The target is the Fe-S cluster assembly protein IscX from Planctomycetota: MGQDETFGWLDVELIGELLAQRHPTIDPLRVRFTQLRGLVEGLAGFVPDPEHPVNEKILETIQANWIEAKSDLRGGDEDDDGEE

The starting binder is a nanobody (VHH): QVQLVESGGGLVQAGGSLRLSCAASGRASYLGTSGWFRQAPGKEREFVAAIRLKRGSTYYADSVKGRFTISRDNAKNTVYLQMNSLKPEDTAVYYCAASYRRIRIVSDEGKYSYWGQGTQVTVSS

The site is acidic, with a few hydrophobic side chains. The binder's CDR1 loop lies against target Asp4 to Phe7, Asp11 and Leu14. CDR3 meets target Glu13, Leu14, Glu68, Asp72 and Leu73, and CDR2 touches Asp80. Numbering is sequential along each chain and follows no antibody scheme.

Every structure and effect here is predicted, and none is measured. Each candidate is made by editing the template, the best binder so far, and is compared with it.

## Position 104

What does p.Arg104His do in CDR3? The candidate ranks about level, so the template stays. Arginine only grazes target Asp72 and Gly75, whereas histidine rests on both and hydrogen-bonds to the Gly76 backbone, as binder Arg102 now does too. These extra contacts bring no clear gain.

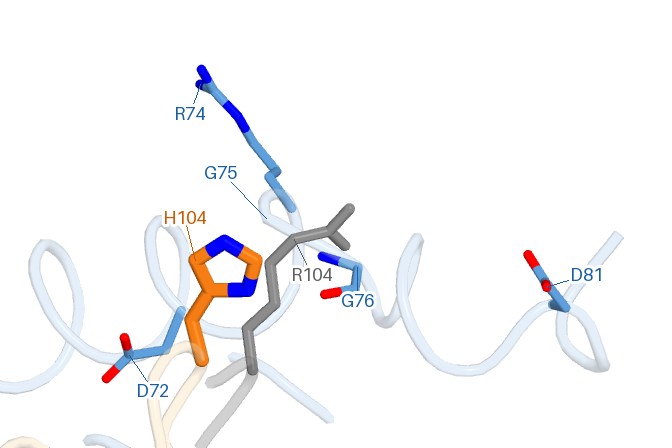
p.Arg104His near target Asp72, Gly75 and Gly76, with the old side chain gray, the new one orange and target residues blue. Each close-up shows one of several predicted models, with close polar atoms joined by dashes; a bond that most other predictions lack is treated as absent in the text.

## Position 100

How does p.Tyr100Glu fare in CDR3? It is predicted to weaken binding greatly. Tyrosine lies against target Glu13 and Leu14, while the variant finds no reliable placement. Losing the ring and putting an acid beside Glu13 may both hurt.

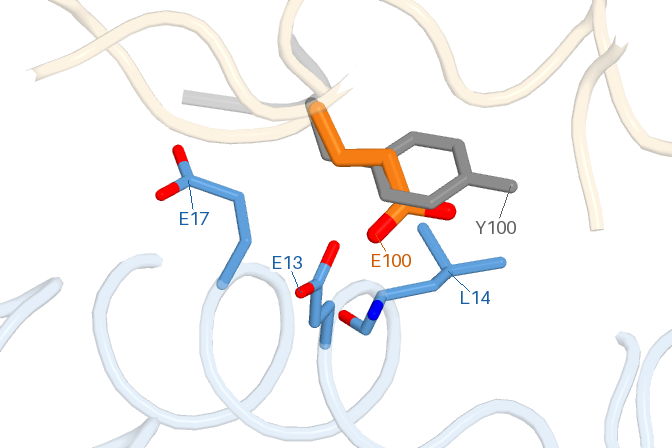
p.Tyr100Glu laid onto the template's pose, with target Glu13, Leu14 and Glu17.

## Position 29

Does p.Ser29Thr matter in CDR1? The modelled interaction is essentially unchanged, and serine stays. Both residues hydrogen-bond to the backbone of target Asp4, so threonine's extra methyl group seems to add nothing.

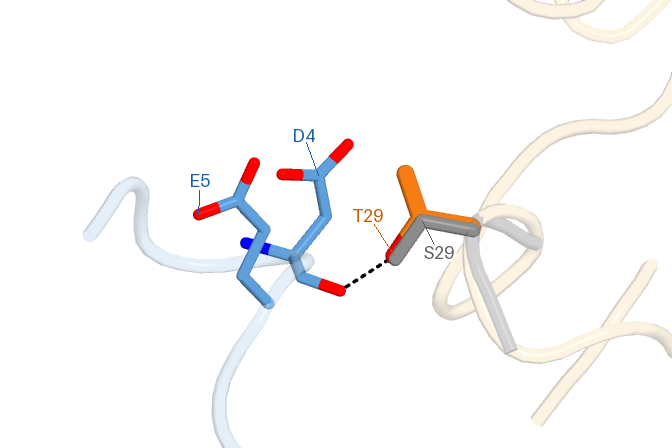
p.Ser29Thr beside target Asp4 and Glu5.

## Position 30

What follows from p.Tyr30Val in CDR1? The candidate ranks lower. Tyrosine hydrogen-bonds to the backbone of target Glu5 and nestles against Glu5, Phe7 and Leu14. With valine the pose is uncertain, plausibly because it is too short to span this patch and has no hydroxyl.

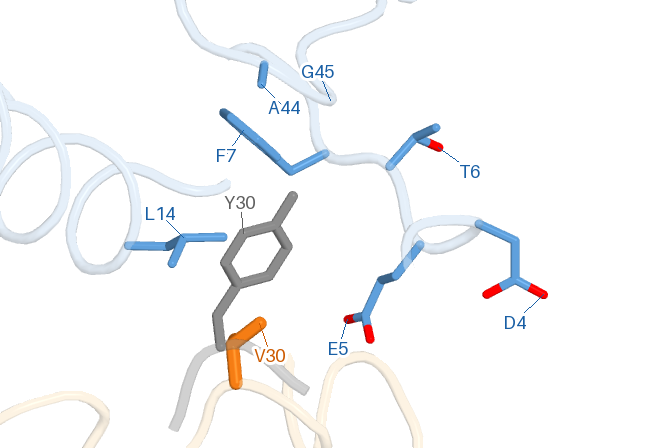
p.Tyr30Val among target Glu5, Phe7 and Leu14.

## Position 107

What about p.Ser107Ile in CDR3? The score hardly moves, and the edit is dropped. Neither residue keeps in contact with the target, so the added hydrophobic bulk apparently has nothing to cover.

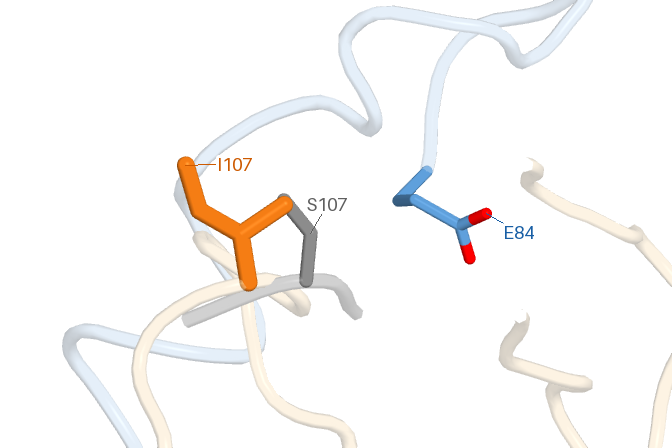
p.Ser107Ile shown with target Glu84.

## Position 27

How does p.Arg27Lys compare in CDR1? It is predicted to strengthen binding, and the candidate becomes the template. Lysine keeps arginine's salt bridge to target Asp11 and its packing against Phe7 and Asp11, but lacks the hydrogen bond to the Thr6 backbone. The contacts do not explain the gain.

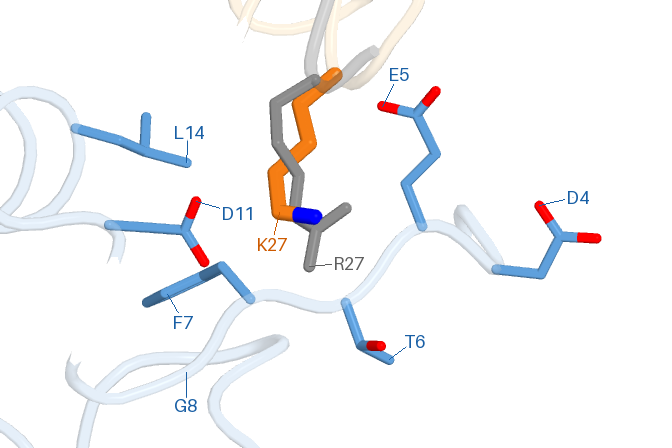
p.Arg27Lys near target Thr6, Phe7 and Asp11.

## Position 100

What happens with p.Tyr100Lys? The candidate is far less likely to bind, by the model. Tyrosine's packing against target Glu13 and Leu14 gives way to an uncertain pose. A positive charge might seem to suit Glu13, but both charges fare badly here, which suggests that the ring is what matters.

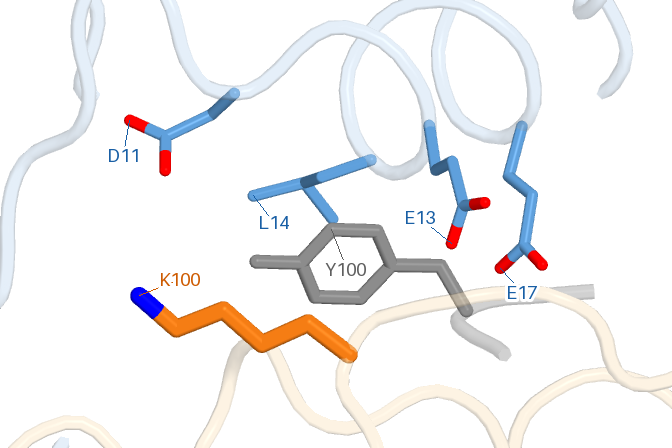
p.Tyr100Lys near target Glu13, Leu14 and Glu17.

## Positions 30 and 55

What comes of p.Tyr30Glu + p.Arg55His, in CDR1 and CDR2? The pair is far inferior by the score, and no dependable pose emerges. It removes the ring lying on target Glu5, Phe7 and Leu14, along with the arginine that forms a salt bridge to target Asp79. Either loss could contribute.

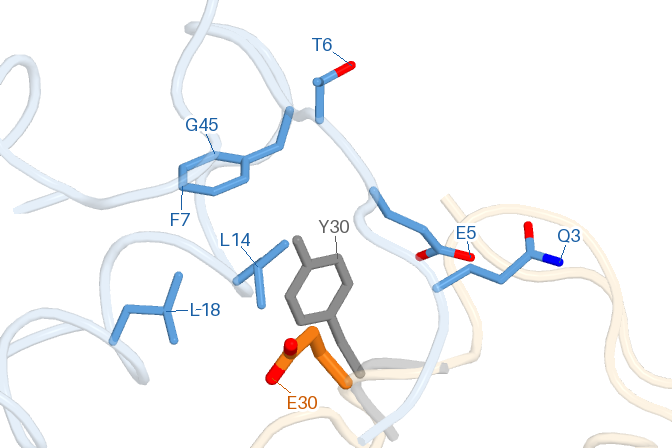
p.Tyr30Glu among target Glu5, Phe7 and Leu14.

## Position 113

Does p.Ser113Met make a difference in CDR3? The ranking is much the same, so serine stays. A hydrogen bond to target Glu13 becomes packing against it. Binder Arg101 loses its salt bridge to target Glu68 but leans on Asp72, and binder Arg102 pairs with target Asp80. These exchanges may cancel out.

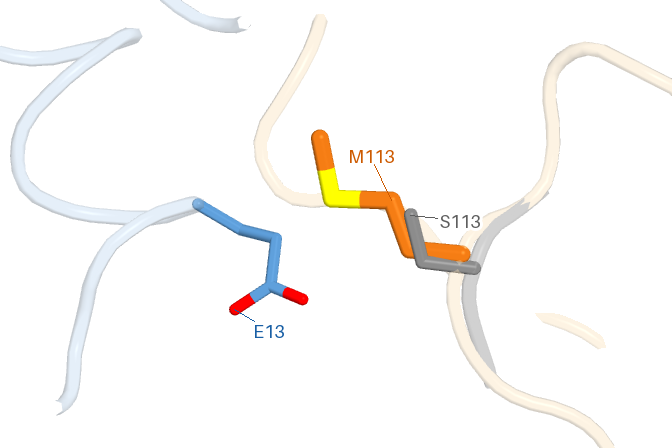
p.Ser113Met beside target Glu13.

## Positions 30 and 103

How does p.Tyr30Phe + p.Ile103Tyr, in CDR1 and CDR3, turn out? The modelled interaction gets weaker. Phe30 still covers target Glu5, Phe7 and Leu14 but loses the hydrogen bond to Glu5. Tyr103 reaches target Asp72, where isoleucine had no lasting contact. The pose shifts, and the backbone of binder Gln1 loses its hydrogen bond to target Asp11. Neither edit can be blamed alone.

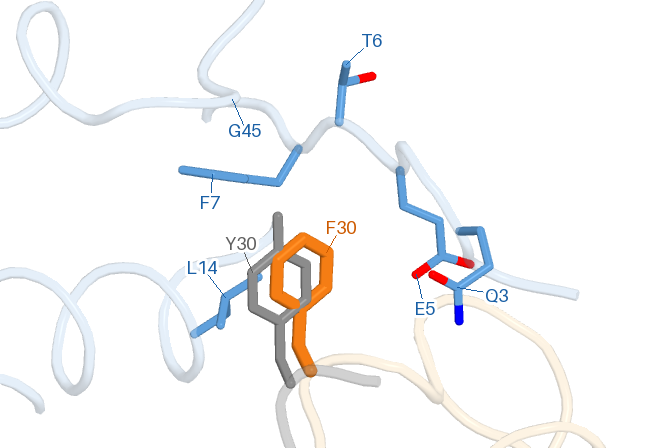
p.Tyr30Phe among target Glu5, Phe7 and Leu14.

## Position 100

Where does p.Tyr100Phe land? It ranks higher and is carried forward. The ring still rests on target Glu13 and Leu14, although binder Tyr114 loses its hydrogen bond to Glu13. The hydroxyl at position 100 appears dispensable, and a less polar ring may suit Leu14 better.

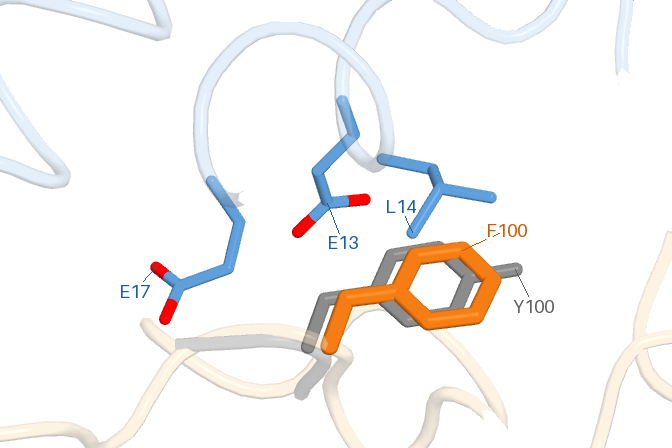
p.Tyr100Phe near target Glu13, Leu14 and Glu17.

## Position 100

And p.Phe100Thr? Predicted binding weakens sharply. Phenylalanine covers target Glu13 and Leu14, but with threonine the binder cannot be placed with confidence. A small polar side chain probably cannot replace the ring's broad face.

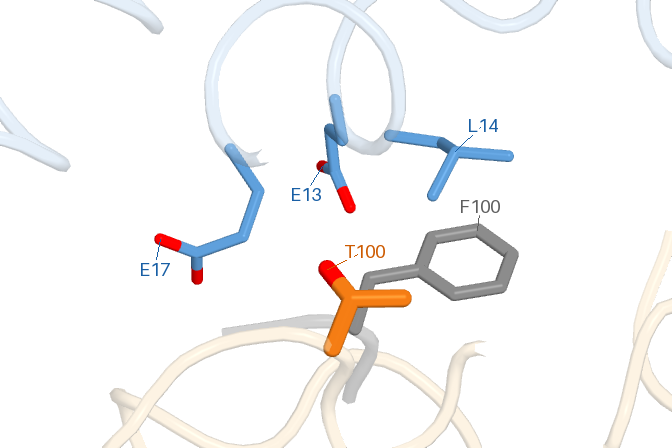
p.Phe100Thr near target Glu13, Leu14 and Glu17.

## Position 103

What does p.Ile103Leu do? The candidate is superior by the score and becomes the template. Both isomers merely brush target Asp72, so the contacts offer no explanation. Moving the branch away from the backbone might ease the shape of CDR3.

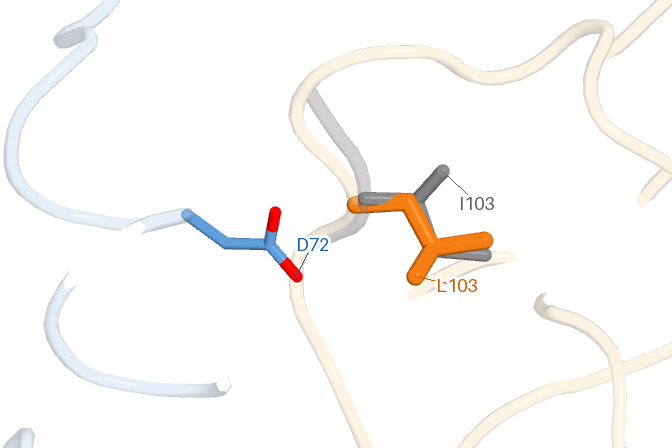
p.Ile103Leu beside target Asp72.

## Position 104

What is the effect of p.Arg104Glu? The modelled interaction gets much weaker. In the current template, arginine lies along target Asp72, Gly75 and Asp79 and forms a salt bridge to Asp79. Glutamate keeps the packing and backbone hydrogen bond with Asp72, but loses the rest and brings its own negative charge close to Asp72. Since histidine was tolerated, repulsion is a likelier cause than the loss of positive charge alone.

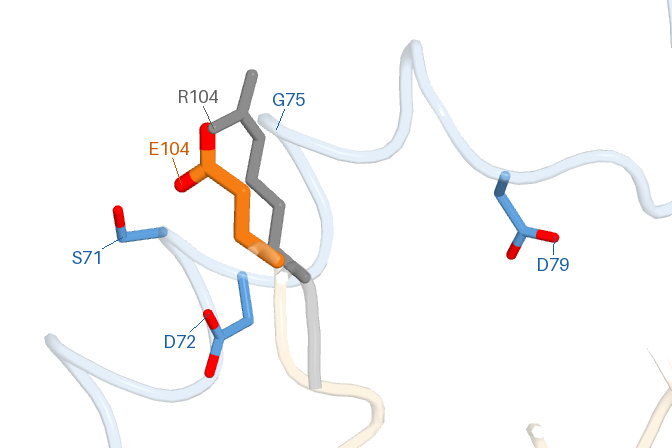
p.Arg104Glu near target Asp72, Gly75 and Asp79.

## Position 103

How does p.Leu103Asp compare? The candidate is less likely to bind, by the model. Where leucine skims target Asp72, aspartate presses on Asp72 and Leu73, with its charge near target Glu17 and Asp77. Binder Arg101, Arg102 and Arg104 gain contacts with target Ala69, Gln21 and Glu68 respectively, while Arg102 leaves Leu73. Repulsion probably outweighs the additions.

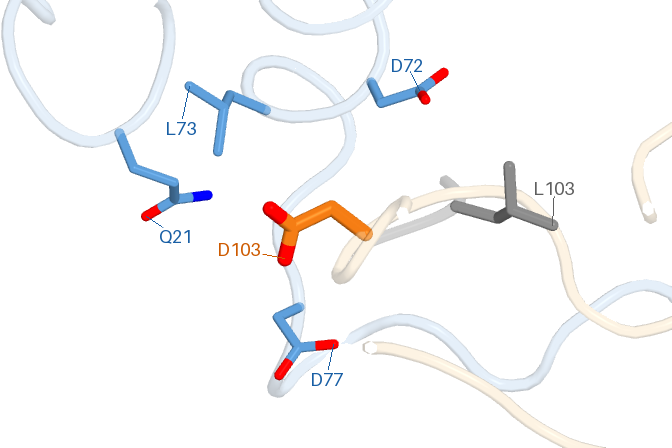
p.Leu103Asp near target Asp72, Leu73 and Asp77.

## Position 55

What changes with p.Arg55Lys? The candidate ranks roughly even, and arginine stays. Arginine now forms a salt bridge to target Asp77, while lysine holds no stable contact. That particular bridge seems to be worth little.

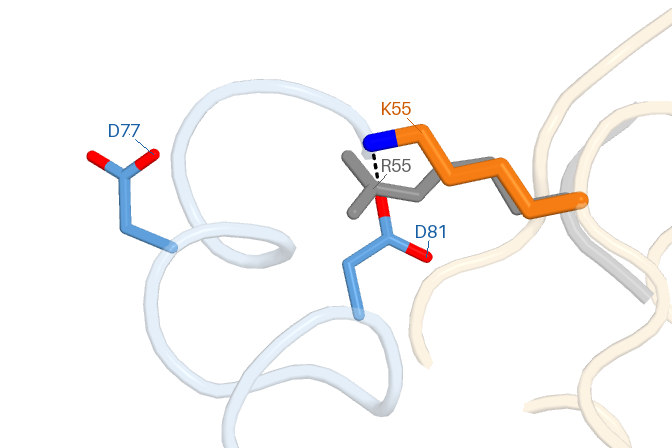
p.Arg55Lys with target Asp77 and Asp81.

## Positions 58 and 59

What does p.Thr58Tyr + p.Tyr59His do in CDR2? The pair is predicted to strengthen binding, and both edits enter the template. Thr58 has no lasting contact, but Tyr58 lies along target Asp81 to Glu84, its backbone hydrogen-bonded to those of Asp81 and Gly82. Tyr59 rests on target Asp80, whereas His59 packs against Asp79 and Asp81 and hydrogen-bonds to Asp81.

Nearby, binder Ile51 and the Gly56 backbone engage target Glu84, and binder Arg52 forms a salt bridge to target Asp79. The target's acidic tail appears to settle along CDR2 as a strand, though the credit cannot be divided between the edits.

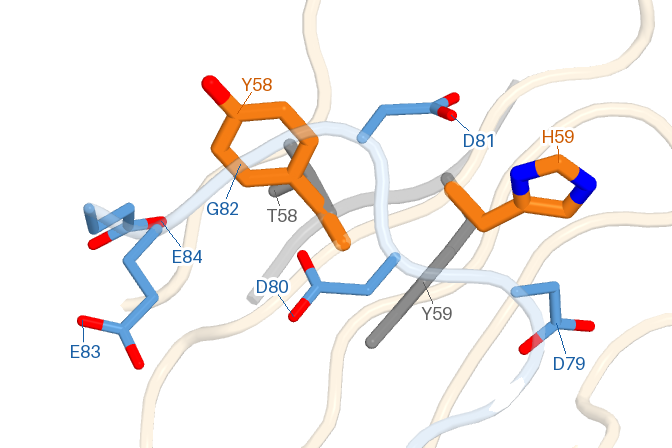
p.Thr58Tyr + p.Tyr59His beside target Asp79 to Glu84.

## Position 100

What results from p.Phe100Ile? The candidate ranks far lower. Isoleucine still touches target Glu13 and Leu14 and even reaches Glu17, so the contacts alone do not account for the drop. Taken with the other variants here, this suggests a need for a flat aromatic ring that hydrophobicity alone does not meet.

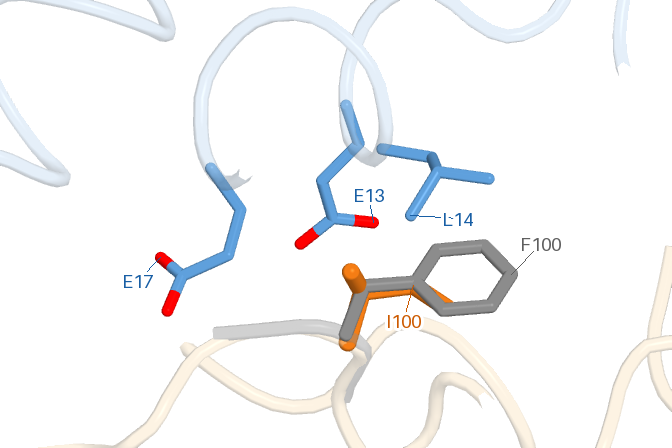
p.Phe100Ile near target Glu13, Leu14 and Glu17.

## What the target wants

The best design carries p.Arg27Lys + p.Thr58Tyr + p.Tyr59His + p.Tyr100Phe + p.Ile103Leu. It ranks far above the start, and its interface is predicted with confidence.

Its sequence is: QVQLVESGGGLVQAGGSLRLSCAASGKASYLGTSGWFRQAPGKEREFVAAIRLKRGSYHYADSVKGRFTISRDNAKNTVYLQMNSLKPEDTAVYYCAASFRRLRIVSDEGKYSYWGQGTQVTVSS

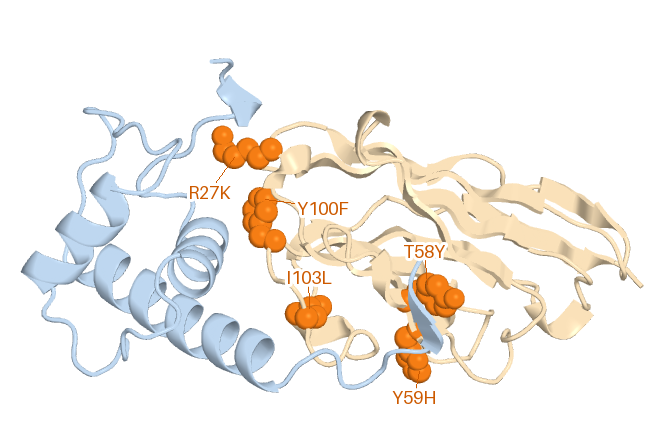
The final complex, with the target pale blue, the binder pale orange and side chains that differ from the start as orange spheres.

The predictions favor aromatic rings around target Leu14: phenylalanine at binder position 100, and tyrosine at 30, which also meets target Glu5 and Phe7. Beside target Phe7 and Asp11, they prefer lysine to arginine at binder position 27. Leucine is favored at 103, despite making little contact.

Along the acidic tail, they favor binder Tyr58 and His59 together, with backbone pairing supported by binder Arg52 and Arg55. In the final model, binder Arg101, Arg102 and Arg104 also form salt bridges across target Glu68, Asp72, Asp77 and Glu78. Binder positions 29, 107 and 113 tolerate the substitutions tried, as 55 does lysine and 104 histidine.

The predictions argue against acids at binder positions 103 and 104, against replacing Tyr30 with a small side chain, and against every non-aromatic residue tried at 100, even a positively charged one on this acidic target.